# Side-chain replacements in a minibinder against Zinc finger MYND-type containing 12

The target is Zinc finger MYND-type containing 12, from Amniota.

Target sequence: MPFCNSEEERQHGLQQLQQRQKHLIELCYTVAQKYIFEGKHEDAVPAALHSLRFRMNVHGLSSVELVPAYLLLAEASLGLGRVVQAEEYLSQAQWTVLKSTECSYAIHSLLHRNLGLLYMAKENYEEARYHLANDIYFASCAFGTEHIRASGGYFHLANIFNGLKKLDLADTLYTKMKPRKQKLFRS

Starting binder: MSKAEEIVDKFKRKLEENGYQKMSEDELIDFFFDFVDENNDDDIDDDEFYEVQINLFIILLKIFRAKKS

All structures and binding effects described here are computed predictions that have not been tested by experiment.

## D30->V

The starting binder is the first template, the design against which a variant is judged. Its D30, in helix 2, only grazes target R20. With D30->V, the binder is predicted to bind far less strongly. No reliable bound arrangement emerges, and the template is kept. Removing a negative charge near the arginine may matter, but so faint a contact hardly explains the size of the loss.

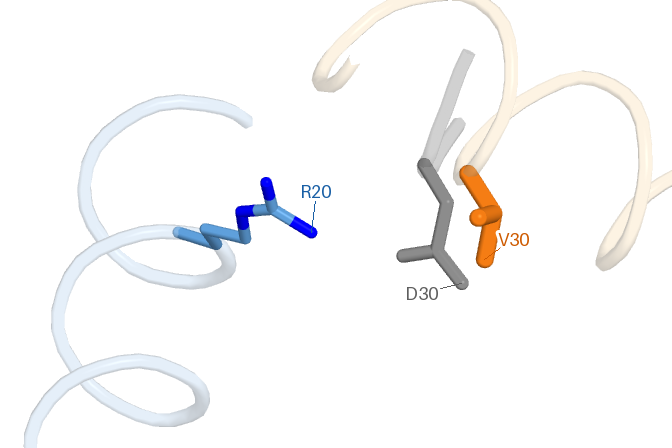
D30->V near target R20, with the old side chain in gray, the new one in orange and target residues in blue. Dashes in these pictures mark polar contacts in a single prediction; only those that persist from model to model count as bonds in the text.

## I54->V

Binder I54, in helix 3, rests against target T30 and V31. The I54->V variant performs better than the template in the prediction and takes its place. Valine touches only T30, while binder I58 now reaches target K34. Trimming a methyl group may let the helix settle more comfortably.

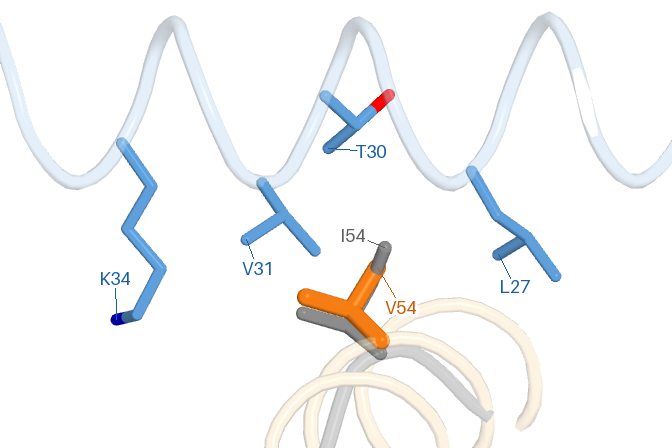
I54->V with target L27, T30, V31 and K34.

## A4->G, V36->I and D37->E

Binder A4 (helix 1) and V36 (helix 2) make no lasting contact with the target, while D37 forms a salt bridge with target R20. Together, A4->G, V36->I and D37->E boost predicted binding, and all three enter the template. The longer E37 keeps the bridge, G4 and I36 remain off the interface, and binder I58 gains target Y35. No single replacement can be credited.

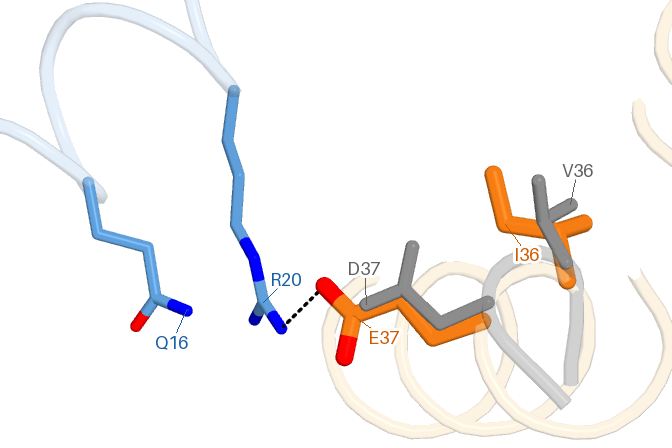
D37->E and V36->I with target Q16 and R20.

## F33->V, Q53->N and F57->L

Binder F33 lies against target R20, H23 and L24, Q53 hydrogen-bonds to H23, and F57 touches L24 and C28. The model suggests that F33->V, Q53->N and F57->L leave affinity lower than before, so the template stands.

V33 and N53 both lose target H23, N53 touches L27 instead, and L57 shifts to L27, C28 and V31. Salt bridges from binder E25 to target R53 and from binder D30 to target R20 also disappear. The smaller side chains may cover the surface around H23 poorly, though their effects cannot be separated.

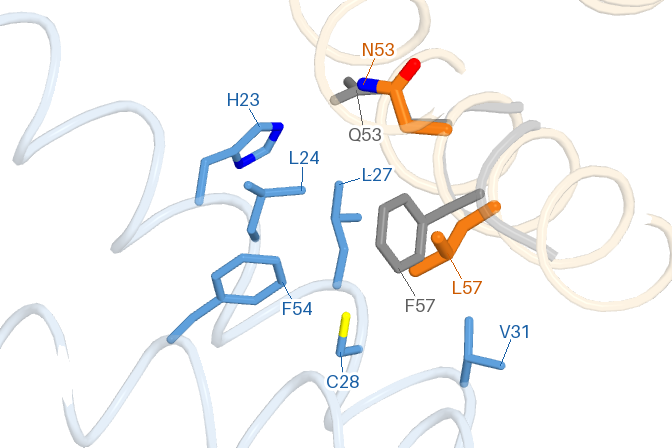
F57->L and Q53->N with target H23, L24, L27, C28, V31 and F54.

## I29->D, D34->N and E37->D

In helix 2, binder I29 sits against target L24 and F54, while D34 and E37 pair with target R20. The mutant carrying I29->D, D34->N and E37->D should bind far less avidly than the template. It cannot be placed on the target with confidence and is dropped. I29->D is the chemical suspect, since burying a carboxylate against nonpolar residues is costly, but it is not tested alone.

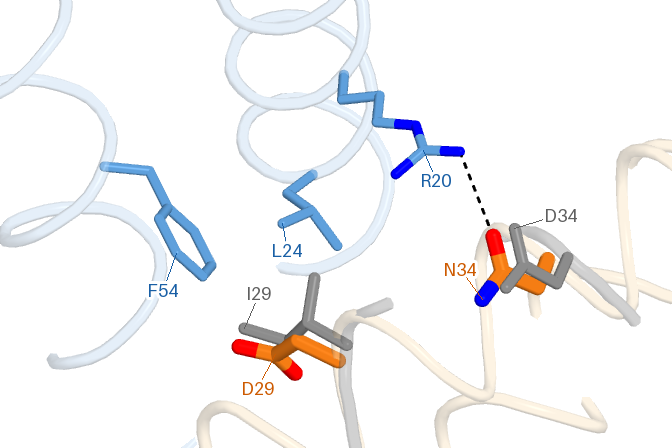
I29->D and D34->N with target R20, L24 and F54.

## K3->L

Binder K3, in helix 1, has no persistent contact with the target. With K3->L, the binder is expected to bind about as strongly, and the template is unchanged. Leucine also stays clear of the target, which probably explains why losing the charge matters little.

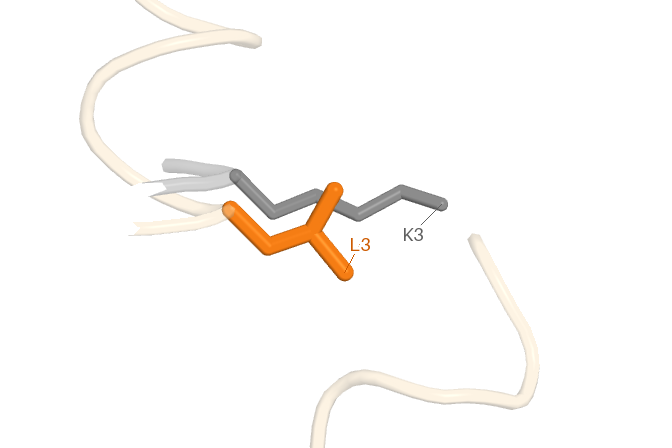
K3->L, with no target residue near enough to be drawn.

## F32->Y, D34->E and I58->Y

Binder F32 touches target L27, D34 pairs with R20, and I58 spans V31, K34 and Y35. The variant with F32->Y, D34->E and I58->Y performs far worse than the template in the model and is discarded.

Y32 keeps target L27, but E34 loses R20 and Y58 retains only Y35. Binder Y50 also slips off L27. The bulky ring at 58 may disturb the seating of helix 3, although the other replacements could contribute.

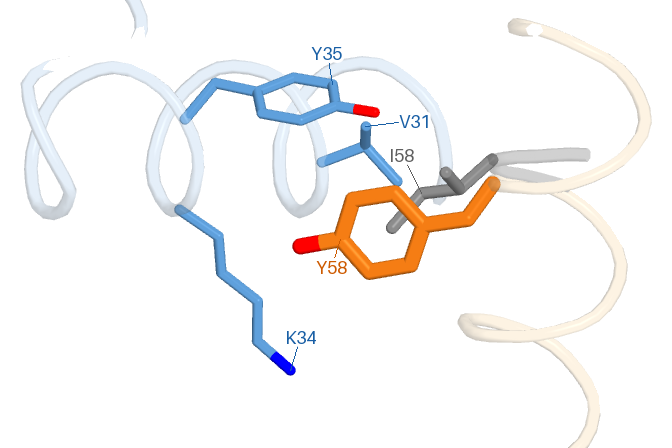
I58->Y with target V31, K34 and Y35.

## F33->R

The ring of binder F33 covers target R20, H23 and L24. F33->R sharply reduces predicted binding and is not kept. Arginine still touches R20 and L24 but loses H23, and the salt bridges made by binder E25 and D30 vanish. Its positive charge sits close to that of R20, so repulsion probably compounds the loss of aromatic packing.

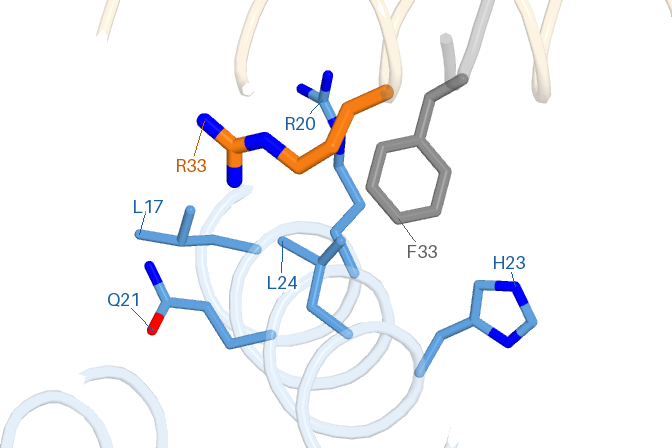
F33->R with target L17, R20, Q21, H23 and L24.

## D34->N

Binder D34 forms a salt bridge with target R20. The model suggests that D34->N alone leaves affinity about where it was, so the template retains aspartate. The neutral amide merely brushes R20. This bridge appears dispensable, perhaps because binder D30 and E37 lie near the same arginine. The result also strengthens the suspicion of I29->D in the earlier combination.

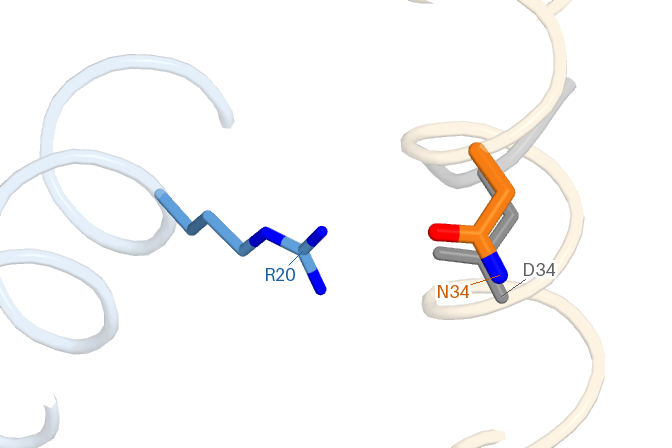
D34->N with target R20.

## F57->M

Binder F57, in helix 3, meets target L24 and C28. The F57->M mutant is predicted to bind more avidly and becomes the template. Methionine lies against target L27, C28 and V31, and binder Q53 gains L27, although the bridge from E37 to R20 is lost.

A flexible nonpolar chain may follow this surface better than a rigid ring. Leucine reached the same residues in a variant that fared worse, but its companion replacements prevent a direct comparison.

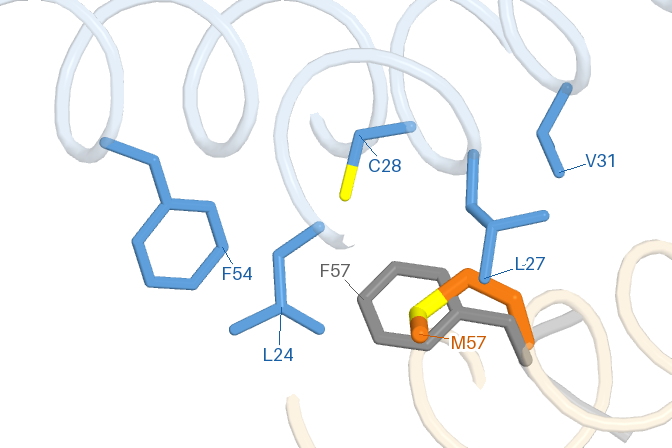
F57->M with target L24, L27, C28, V31 and F54.

## F32->Y, D34->S and F64->Y

Binder F32 contacts target L27, D34 pairs with R20, and F64, in helix 3, leans on H50. With F32->Y, D34->S and F64->Y, the binder is predicted to bind less strongly, and the template stays.

Y32 adds packing and a hydrogen bond to target H23, S34 loses R20, and Y64 keeps H50. A new hydrogen bond need not repay the cost of removing a hydroxyl from water. Both variants containing Y32 fare worse, but neither isolates it.

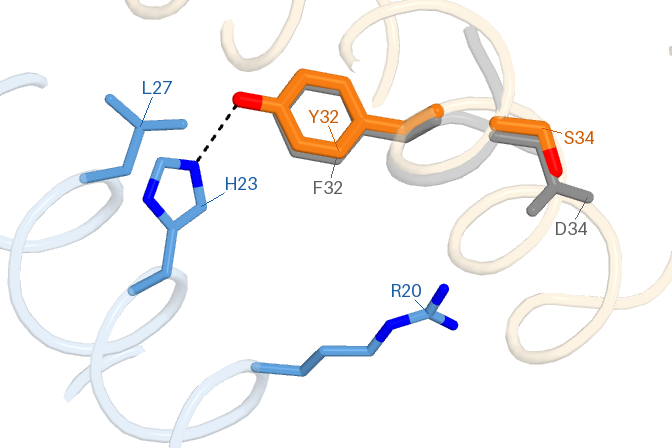
F32->Y and D34->S with target R20, H23 and L27.

## E25->Q

Binder E25, in helix 2, makes a salt bridge with target R53. In the prediction, the E25->Q variant performs on par with the template and is not adopted. Glutamine gives up the bridge and only skims target H50. The ion pair may be worth little because water competes for both charges.

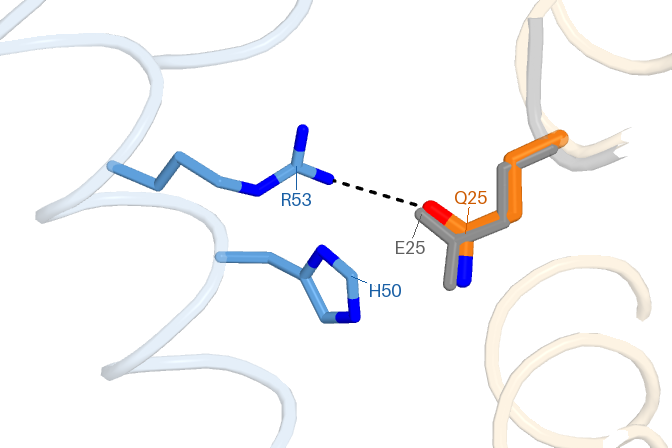
E25->Q with target H50 and R53.

## I58->V

Binder I58 reaches target V31, K34 and Y35. I58->V does not appreciably alter predicted binding, and isoleucine stays. The shorter valine touches only V31, suggesting that the contacts with K34 and Y35 contribute little.

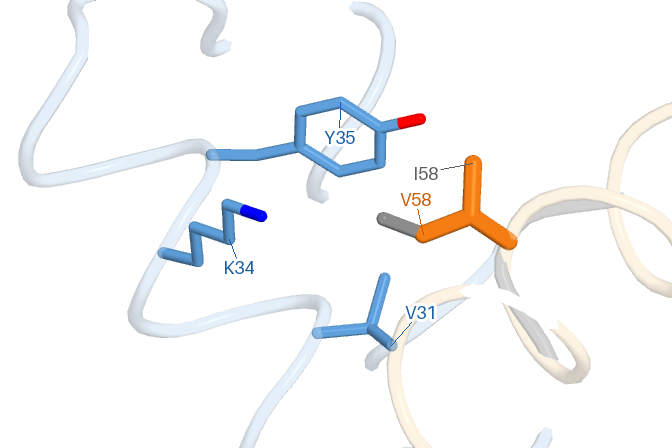
I58->V with target V31, K34 and Y35.

## F32->M, F33->Y and Y50->F

Binder F32 touches target L27, and F33 covers R20, H23 and L24. Y50, in helix 3, meets L27 and hydrogen-bonds to T30. The model suggests that F32->M, F33->Y and Y50->F leave affinity roughly unchanged, so none is carried forward.

M32 makes only faint contact with target L24 and L27. Y33 keeps the ring's packing and hydrogen-bonds to H23 and the backbone of R20. F50 lies against E26 and L27 without the bond to T30. Gains and losses may cancel, or each may be small.

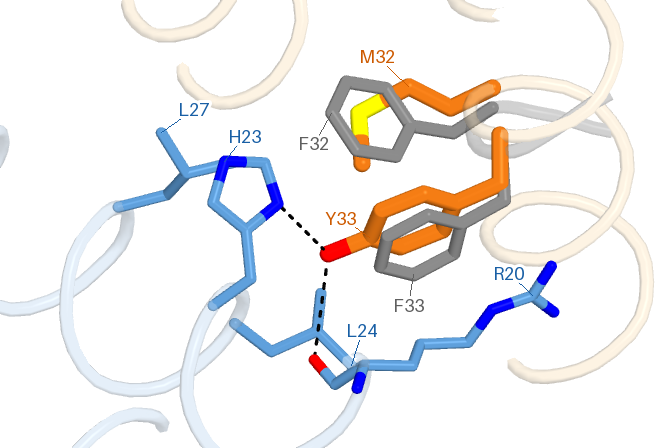
F33->Y and F32->M with target R20, H23, L24 and L27.

## F33->Y

Binder F33 again starts against target R20, H23 and L24. The mutant with F33->Y alone should bind much as the template does, and phenylalanine is retained. Tyrosine preserves the packing and again hydrogen-bonds to H23 and the R20 backbone. The ring seems to do the useful work, with the new bonds perhaps just offsetting the hydroxyl's lost hydration.

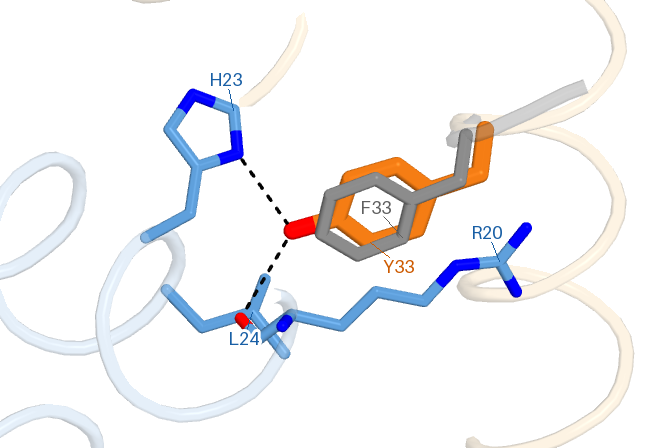
F33->Y with target R20, H23 and L24.

## F33->R with M57 present

In the template containing M57, binder F33 still rests on target R20, H23 and L24. With F33->R, the binder is predicted to bind far less strongly, and the template is kept. Arginine loses both H23 and L24 and remains beside R20. The penalty on both templates points to like-charge repulsion and lost ring packing as the likely causes.

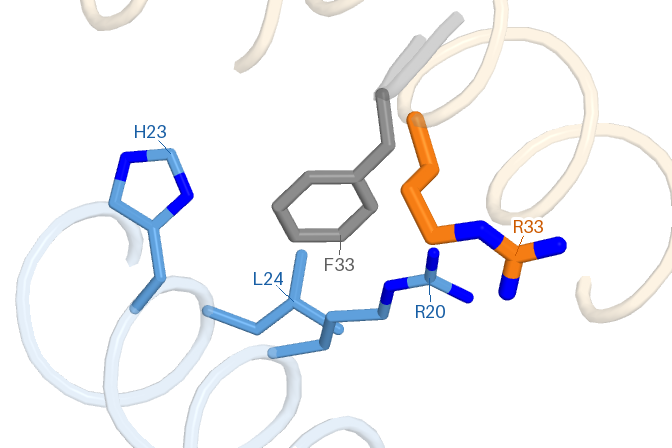
F33->R with target R20, H23 and L24.

## The final design

The best design overall carries A4->G, V36->I, D37->E, I54->V and F57->M. It is predicted to bind far better than the starting binder, with a confidently modeled interface.

Final binder: MSKGEEIVDKFKRKLEENGYQKMSEDELIDFFFDFIEENNDDDIDDDEFYEVQVNLMIILLKIFRAKKS

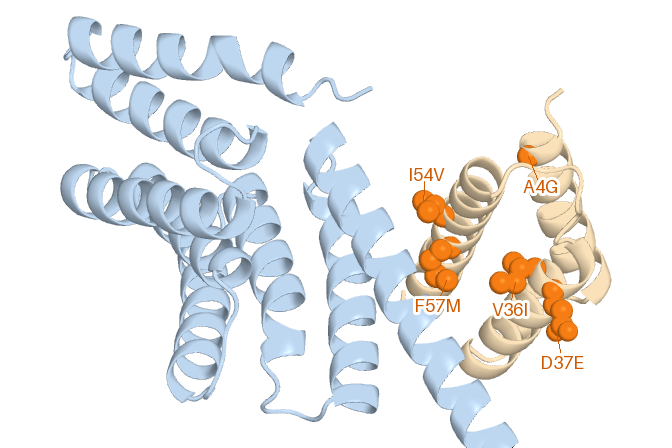
The final complex, with the target in pale blue, the binder in pale orange and side chains that differ from the start as orange spheres.

## What the predictions favor

The predictions favor nonpolar coverage of the target's helical surface around L24, L27, C28 and V31. In binder helix 2, this means an aromatic ring at 33, either phenylalanine or tyrosine, and probably hydrophobic residues at 29 and 32. In helix 3, valine is preferred to isoleucine at 54 and methionine to phenylalanine at 57, while either isoleucine or valine serves at 58. Binder L61 against target V31, A47 and H50, and binder R65 paired with target D43, extend the interface but are never varied.

Near target R20, the predictions favor keeping binder D30, which forms a salt bridge in the final design. The bridges from binder E25 and D34 can each be given up with little change, and extra hydrogen bonds from position 33 bring no clear gain.

The clearest replacements to avoid are arginine at 33 and valine at 30. Aspartate at 29 and tyrosine at 32 or 58 are also suspect, though only from variants with several replacements.